Nanobody design against a Planctomycetota DUF4406 domain-containing protein

This site on the DUF4406 domain-containing protein mixes exposed hydrophobic side chains with acidic residues and small polar loops. A binder has to cover the greasy patches while supplying partners for the polar groups it shields from water. Every structure and outcome here comes from a prediction model, and no binding was measured.

Target sequence: MRKRVYISGPLTSSGNVRENLEAAMGAARALIEAGFAPFCPHLTYHVDPGEDIPHSTWMEIELPWVSVADGVLLLPGESVGADIECEHARQLGIPVFNSVADLVDHFTLKSAAA

Starting nanobody: QVQLQESGGGLVQAGGSLRLSCAASGTIDSFDVMGWYRQAPGKERELVAGIISEDNTFYADSVKGRFTISRDNAKNTVYLQMNSLKPEDTAVYYCAVDKGWGGSFSGDNIYWGQGTQVTVSS

The predicted pose of the binder on its target:
Amino acid sequence: MRKRVYISGPLTSSGNVRENLEAAMGAARALIEAGFAPFCPHLTYHVDPGEDIPHSTWMEIELPWVSVADGVLLLPGESVGADIECEHARQLGIPVFNSVADLVDHFTLKSAAA
Amino acid sequence: QVQLQESGGGLVQAGGSLRLSCAASGTIDSFDVMGWYRQAPGKERELVAGIISEDNTFYADSVKGRFTISRDNAKNTVYLQMNSLKPEDTAVYYCAVDKGWGGSFSGDNIYWGQGTQVTVSS
């Protein structure tokens, strides 16, 4: 069964939604190709084209999904939301990675040791 | 557009308390995600506390049980109550507001204060 990877990072915080979405989608594809089960919350942007659902509500939706992940991939960029998600993961013992390569190495090495 | 002003920093002896305030000149919504960060000399800026709602607050392990984040939307202000202060808490403290959904789609949506120095003497 594929390891679950939550993709954390800015969507609207830096004011460049298209670029942030493209980065998140690229990360999700890389994780699929590396044999993982990514969750890309950035794709849910399309649920709310009017941007009527508040950031705090999105955070309340997203944090439960962080809690069930095997790992978190943190994308570059400033985001208070992403920082909160990463702190939540750390306190649950869920590792946070800054690159797909480091994430792959971690789970490949851990799998080989088991 | 939001401008943030921190206050309440200063020099305090270990074991003491401080209350930091972050007043916003623009509108802070009850839906905005907010945080307090700190940066000690030679270290990277780190999240100290975050608030999504009154019932959803987050704290770094190093401050859990000692610090409390809160906000008063009527006063456009977020607070950090800092108790049982240690020399390791010495840093410049910054507040940040993340104005996501419902705000401007273009431009930067995260706003930073200028910082307030907290110095804890042993």

Numbering is sequential along each chain and follows no antibody scheme. Swaps are always in the nanobody, and each variant is compared with the working design, the best so far.

1. With histidine in place of Phe31 (CDR1) and glutamate in place of Asp98 (CDR3), the variant is more likely to bind, by the model. His31 keeps the contact with target Pro54 and adds hydrogen bonds to target Ser56. Glu98 keeps aspartate's bond to the target's Val80 backbone and, being longer, also bonds to His55 and the Gly81 backbone. Either swap could explain the gain, and both enter the working design.

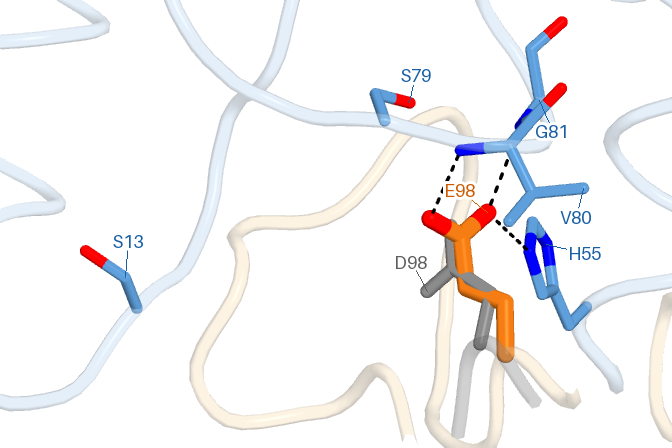
Glutamate in place of Asp98 near target His55, Val80 and Gly81, with the old side chain gray, the new one orange and target residues blue. Each close-up shows one of several predicted models, with close polar atoms joined by dashes; the text goes by what most predictions agree on, which may be fewer bonds.

2. Tyrosine in place of Val33 (CDR1) and leucine in place of Tyr59 (CDR2) make binding less likely, by the model. Leu59 preserves the backbone bond to target Gln91. Tyr33 covers more surface and bonds to the target's His55 backbone, but Glu98 loses its bond to that histidine, suggesting crowding. Neither swap is kept.

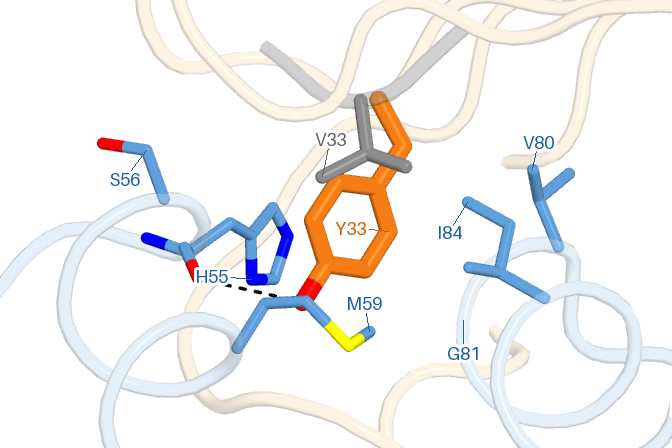
Tyrosine in place of Val33, with target His55, Met59, Val80 and Gly81.

3. Arginine in place of both Lys99 and Gly100 (CDR3) raises the predicted likelihood of binding. Where glycine only grazed target His55, Arg100 lies against the target's His55 and Trp58 and hydrogen-bonds to its Thr44, as suits a long side chain with a polar tip. Arg99 makes only glancing contact, so Arg100 is the likelier contributor. Both join the working design.

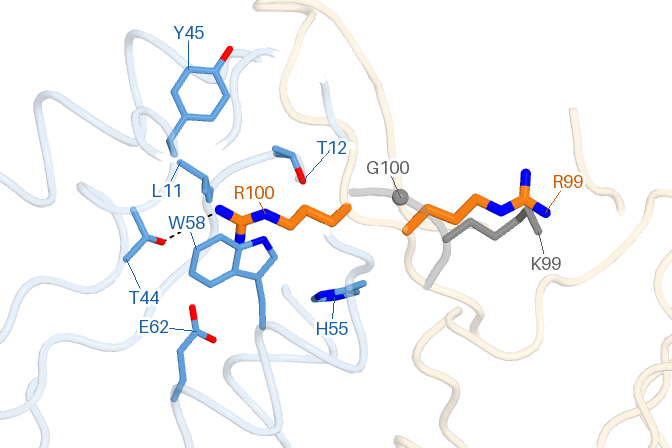
Arginine in place of Lys99 and Gly100, with target Thr44, His55 and Trp58.

4. The model rates phenylalanine in place of Ile52 (CDR2), with histidine in place of Asn109 (CDR3), as less likely to bind. Phe52 touches more of the target helix around Met59 but leaves Ile84. His109 loses asparagine's hydrogen bonds to target Thr12 and Ser13, perhaps the greater cost. Both are dropped.

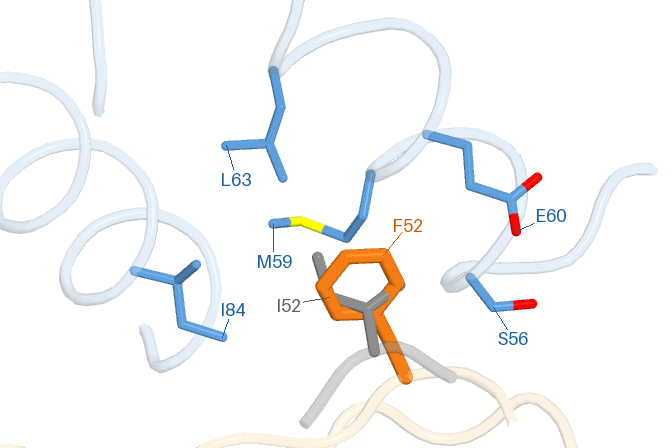
Phenylalanine in place of Ile52, with target Ser56, Met59, Leu63 and Ile84.

5. Arginine in place of Gly103 and glycine in place of Asn109, both in CDR3, lower the modelled chance of binding. Gly103 brushed target Tyr45, whereas arginine finds no stable partner. Gly109 gives up the bonds to target Thr12 and Ser13, again suggesting that asparagine's amide is useful. The working design stands.

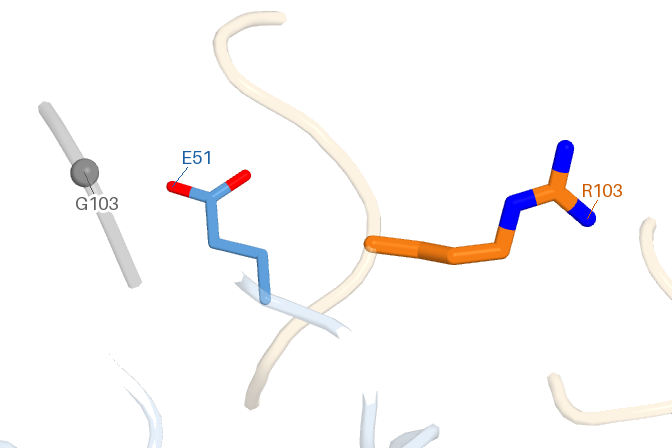
Arginine in place of Gly103 near target Glu51, with the old binder laid onto the new pose.

6. A variant with arginine in place of Asp108 and leucine in place of Ile110 (both CDR3) is more likely to bind, by the model. Leu110 still rests against target Ser13 and Glu78 and adds a backbone-to-backbone bond with Ser13, possibly because branching farther from the main chain lets it settle closer. Arg108 makes little contact, though replacing an acid may suit this acidic surface. This becomes the working design.

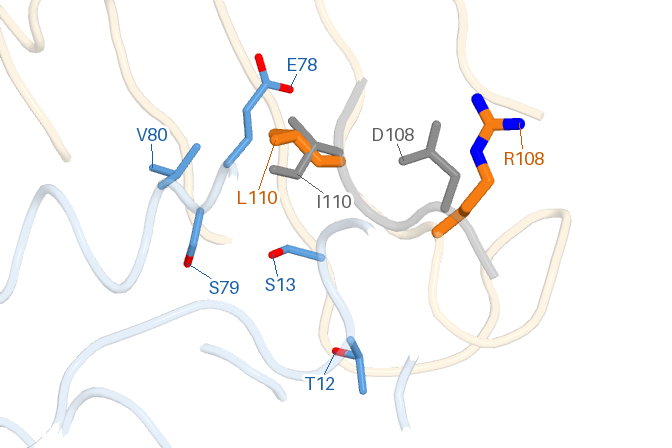
Arginine in place of Asp108 and leucine in place of Ile110, with target Thr12, Ser13 and Glu78.

7. Binding is predicted to be far less likely with asparagine in place of Glu98 and threonine in place of Arg99. The shorter, neutral Asn98 keeps the bonds to the target's Val80 and Gly81 backbone but loses the one to His55. Thr99 has no lasting contact, and neighbouring Arg100 loses its bonds to target Thr12 and Thr44, so the loop may be reseated. Both swaps are discarded.

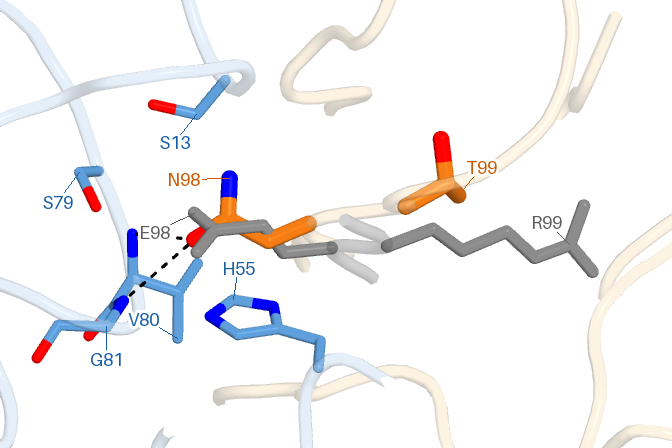
Asparagine in place of Glu98 and threonine in place of Arg99, with target His55, Val80 and Gly81.

8. Asparagine in place of Arg99 and isoleucine in place of Leu110 leave the nanobody less likely to bind, by the model. Position 99 stays marginal. Ile110 shifts from target Ser13 and Glu78 to Val80, and both it and Asn109 lose backbone bonds to Ser13, supporting a role for leucine's shape. Neither is retained.

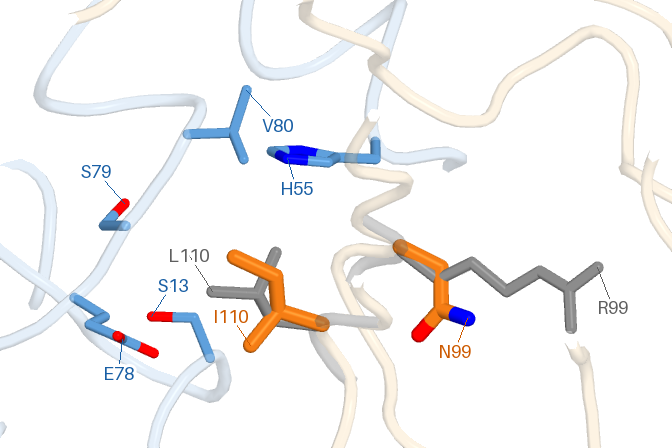
Asparagine in place of Arg99 and isoleucine in place of Leu110, with target Ser13, Glu78 and Val80.

9. Tyrosine in place of Phe58 (CDR2), with tryptophan in place of Glu98, is far less likely to bind, by the model. No reliable pose emerges, so new contacts cannot be read. A bulky indole may not fit where glutamate bonded, and a hydroxyl may disturb Phe58's seat on target Leu63, Ile84 and His88. The working design is unchanged.

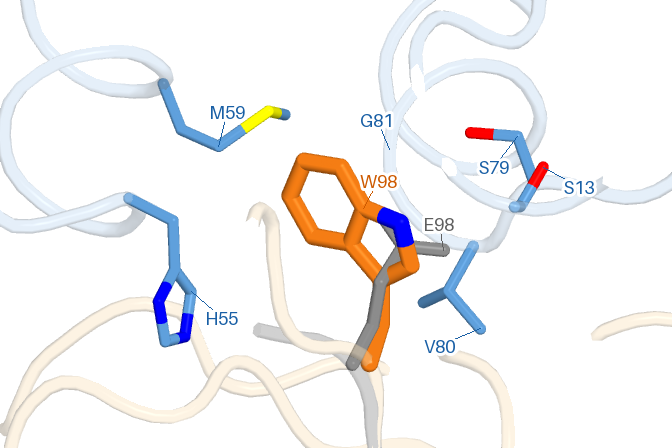
Tryptophan in place of Glu98, with target His55, Val80 and Gly81.

10. With serine in place of Glu98 and glutamate in place of Arg108, the predicted chance of binding falls sharply. Ser98 still bonds to target His55 but no longer to the Val80 and Gly81 backbone, probably for lack of reach. Glu108 finds no partner, and the binder's Asn109 and Leu110 lose their backbone bonds to target Ser13. Both swaps are set aside.

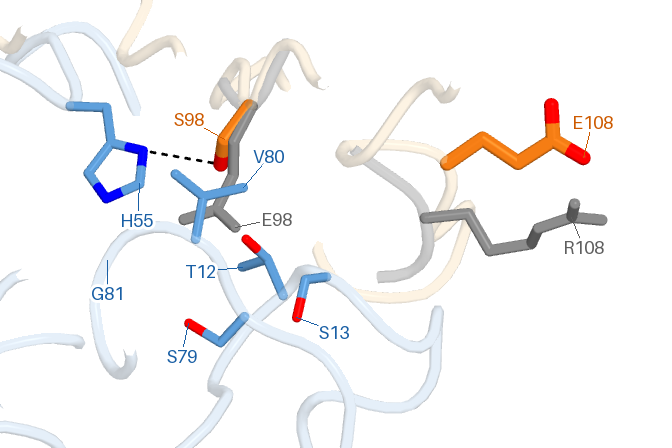
Serine in place of Glu98 and glutamate in place of Arg108, with target Ser13, His55, Val80 and Gly81.

11. Valine in place of Arg100 and phenylalanine in place of Leu110 make binding much less likely, by the model. Phe110 preserves leucine's contacts and adds others, which points toward valine as the problem. Val100 stays by target His55 but loses Thr44 and Trp58, while the binder's Trp101 comes away from target Tyr45, Asp48 and Glu51. Neither is kept.

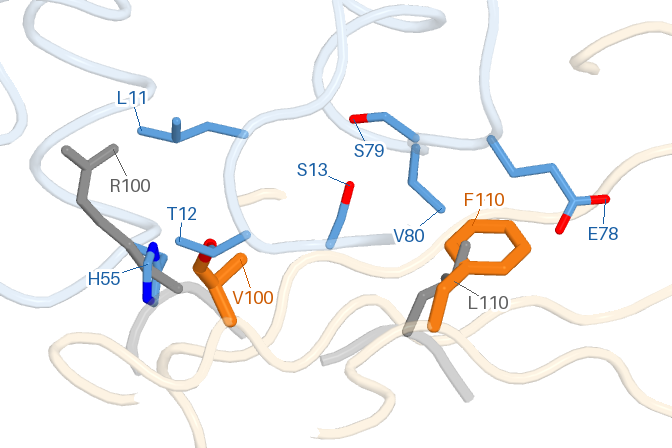
Valine in place of Arg100 and phenylalanine in place of Leu110, with target Ser13, His55 and Glu78.

12. The model finds tyrosine in place of Gly50 and histidine in place of Ser53 (both CDR2) far less likely to bind. Both old residues only skimmed the target. Tyr50 now presses on target Ile84 and His53 bonds to target Ser56, but Phe58 leaves its patch on the target's Leu63, Ile84 and His88, plausibly displaced by the tyrosine. The working design stays.

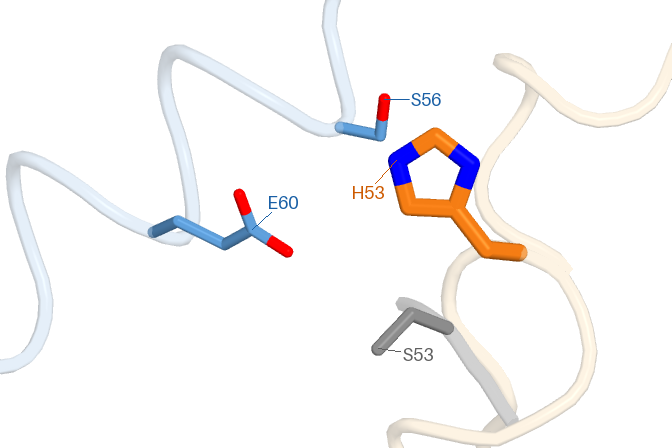
Histidine in place of Ser53, with target Ser56 and Glu60.

13. Serine in place of Gly107 (CDR3) and threonine in place of Leu110 reduce the modelled likelihood of binding. Position 107 remains peripheral. Thr110, branched near the main chain like isoleucine, loses target Ser13 and Glu78, and a new salt bridge from Arg100 to target Glu62 apparently fails to compensate. Both are dropped.

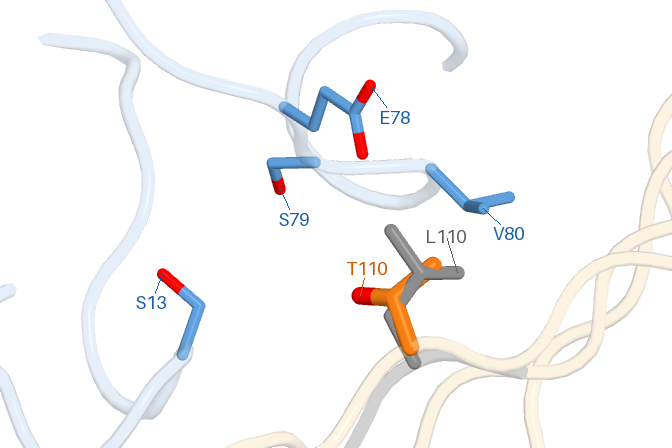
Threonine in place of Leu110, with target Ser13, Glu78 and Val80.

14. Aspartate in place of Arg108, with tyrosine in place of Leu110, is far less likely to bind, by the model. Tyr110 still touches target Ser13 and Glu78, but both it and Asn109 lose their backbone bonds to Ser13. Asp108 has no steady partner. The same bonds vanished in variant 10, so an acid at 108 may contribute. Neither swap carries forward.

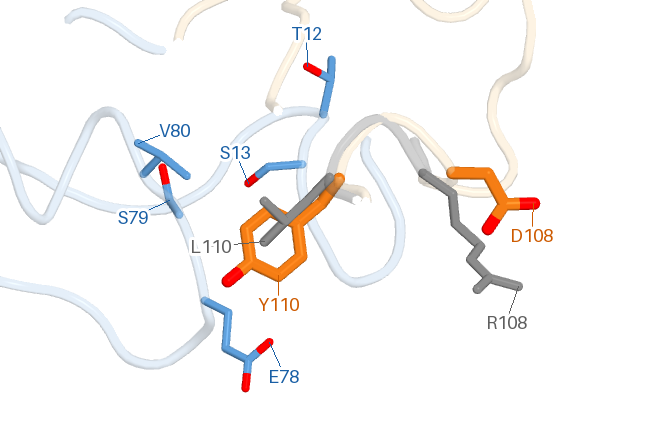
Aspartate in place of Arg108 and tyrosine in place of Leu110, with target Thr12, Ser13 and Glu78.

15. Predicted binding becomes far less likely with arginine in place of both Gly35 (CDR1) and Ser53. The old residues sat lightly against target Val80 and Glu60, respectively. The model cannot place this variant with confidence, so lack of room for arginine beside Val80 is only a guess. Both swaps are discarded.

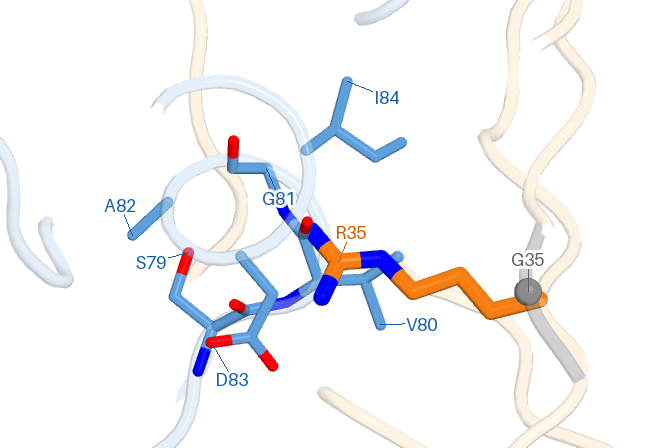
Arginine in place of Gly35 near target Val80, Asp83 and Ile84, with the variant laid onto the earlier design's pose.

16. Serine in place of Tyr59 and proline in place of Glu98 leave binding much less likely, by the model. Ser59 keeps the backbone bond to target Gln91, but proline cannot supply glutamate's hydrogen bonds and may bend the loop. The pose moves, and the binder's Arg45 loses its salt bridge to target Glu78. The working design holds.

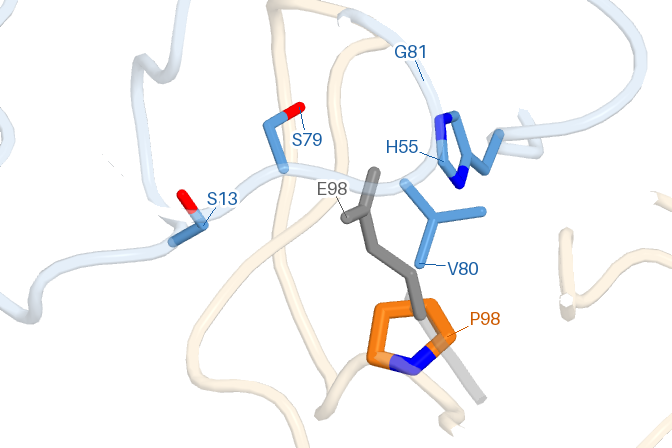
Proline in place of Glu98, with target His55, Val80 and Gly81.

17. With serine in place of both Arg100 and Gly107, the variant is less likely to bind, by the model. Ser107 hardly meets the target. Ser100 keeps target His55 but loses Thr12, Thr44 and Trp58, and Trp101 slips off target Asp48, again suggesting that arginine's reach helps seat the loop. Neither is kept.

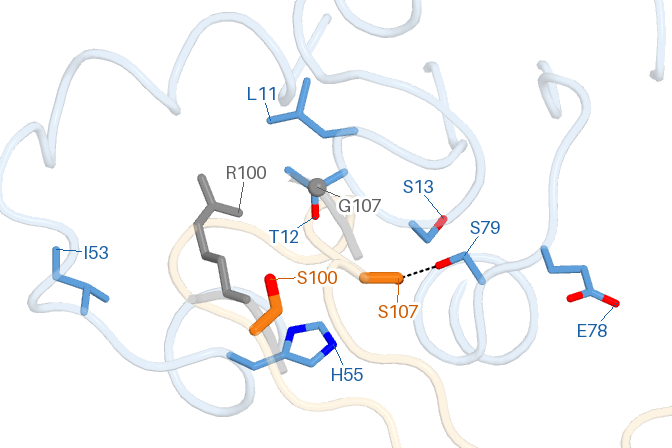
Serine in place of Arg100 and Gly107, with target Thr12, Ile53 and His55.

The best design overall is variant 6, which differs from the start by His31, Glu98, Arg99, Arg100, Arg108 and Leu110. By the model it is far more likely to bind than the starting nanobody, and its interface is predicted with confidence.

Final sequence: QVQLQESGGGLVQAGGSLRLSCAASGTIDSHDVMGWYRQAPGKERELVAGIISEDNTFYADSVKGRFTISRDNAKNTVYLQMNSLKPEDTAVYYCAVERRWGGSFSGRNLYWGQGTQVTVSS

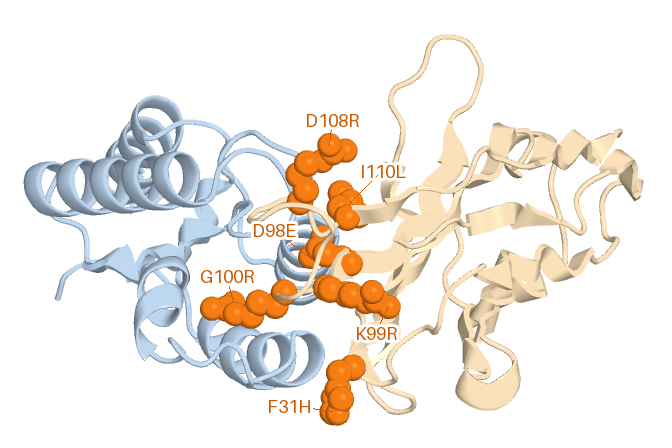
The whole final complex, with the target pale blue, the binder pale orange and side chains that differ from the start as orange spheres.

Since all swaps came in pairs, preferences at single positions are inferences. The predictions favor a CDR3 that satisfies the target's polar groups: glutamate at 98 to span His55 and the Val80 and Gly81 backbone, arginine at 100 to reach Thr44 and Trp58, and asparagine at 109 with leucine at 110 to pair with the backbone at Thr12 and Ser13. The binder's Trp101, never varied, lies against target Tyr45, Asp48 and Glu51, and its His31 bonds to target Ser56.

Elsewhere, the favored design keeps hydrophobic Phe58 on target Leu63 and Ile84, Tyr37 bonded to target Asp83, and Arg45 paired with target Glu78. The predictions argue against shortening side chains at 98 or 100, a ring at 98, an acid at 108, isoleucine or threonine at 110, and bulk at 33, 35 or 50, where added contact can come at a neighbour's expense.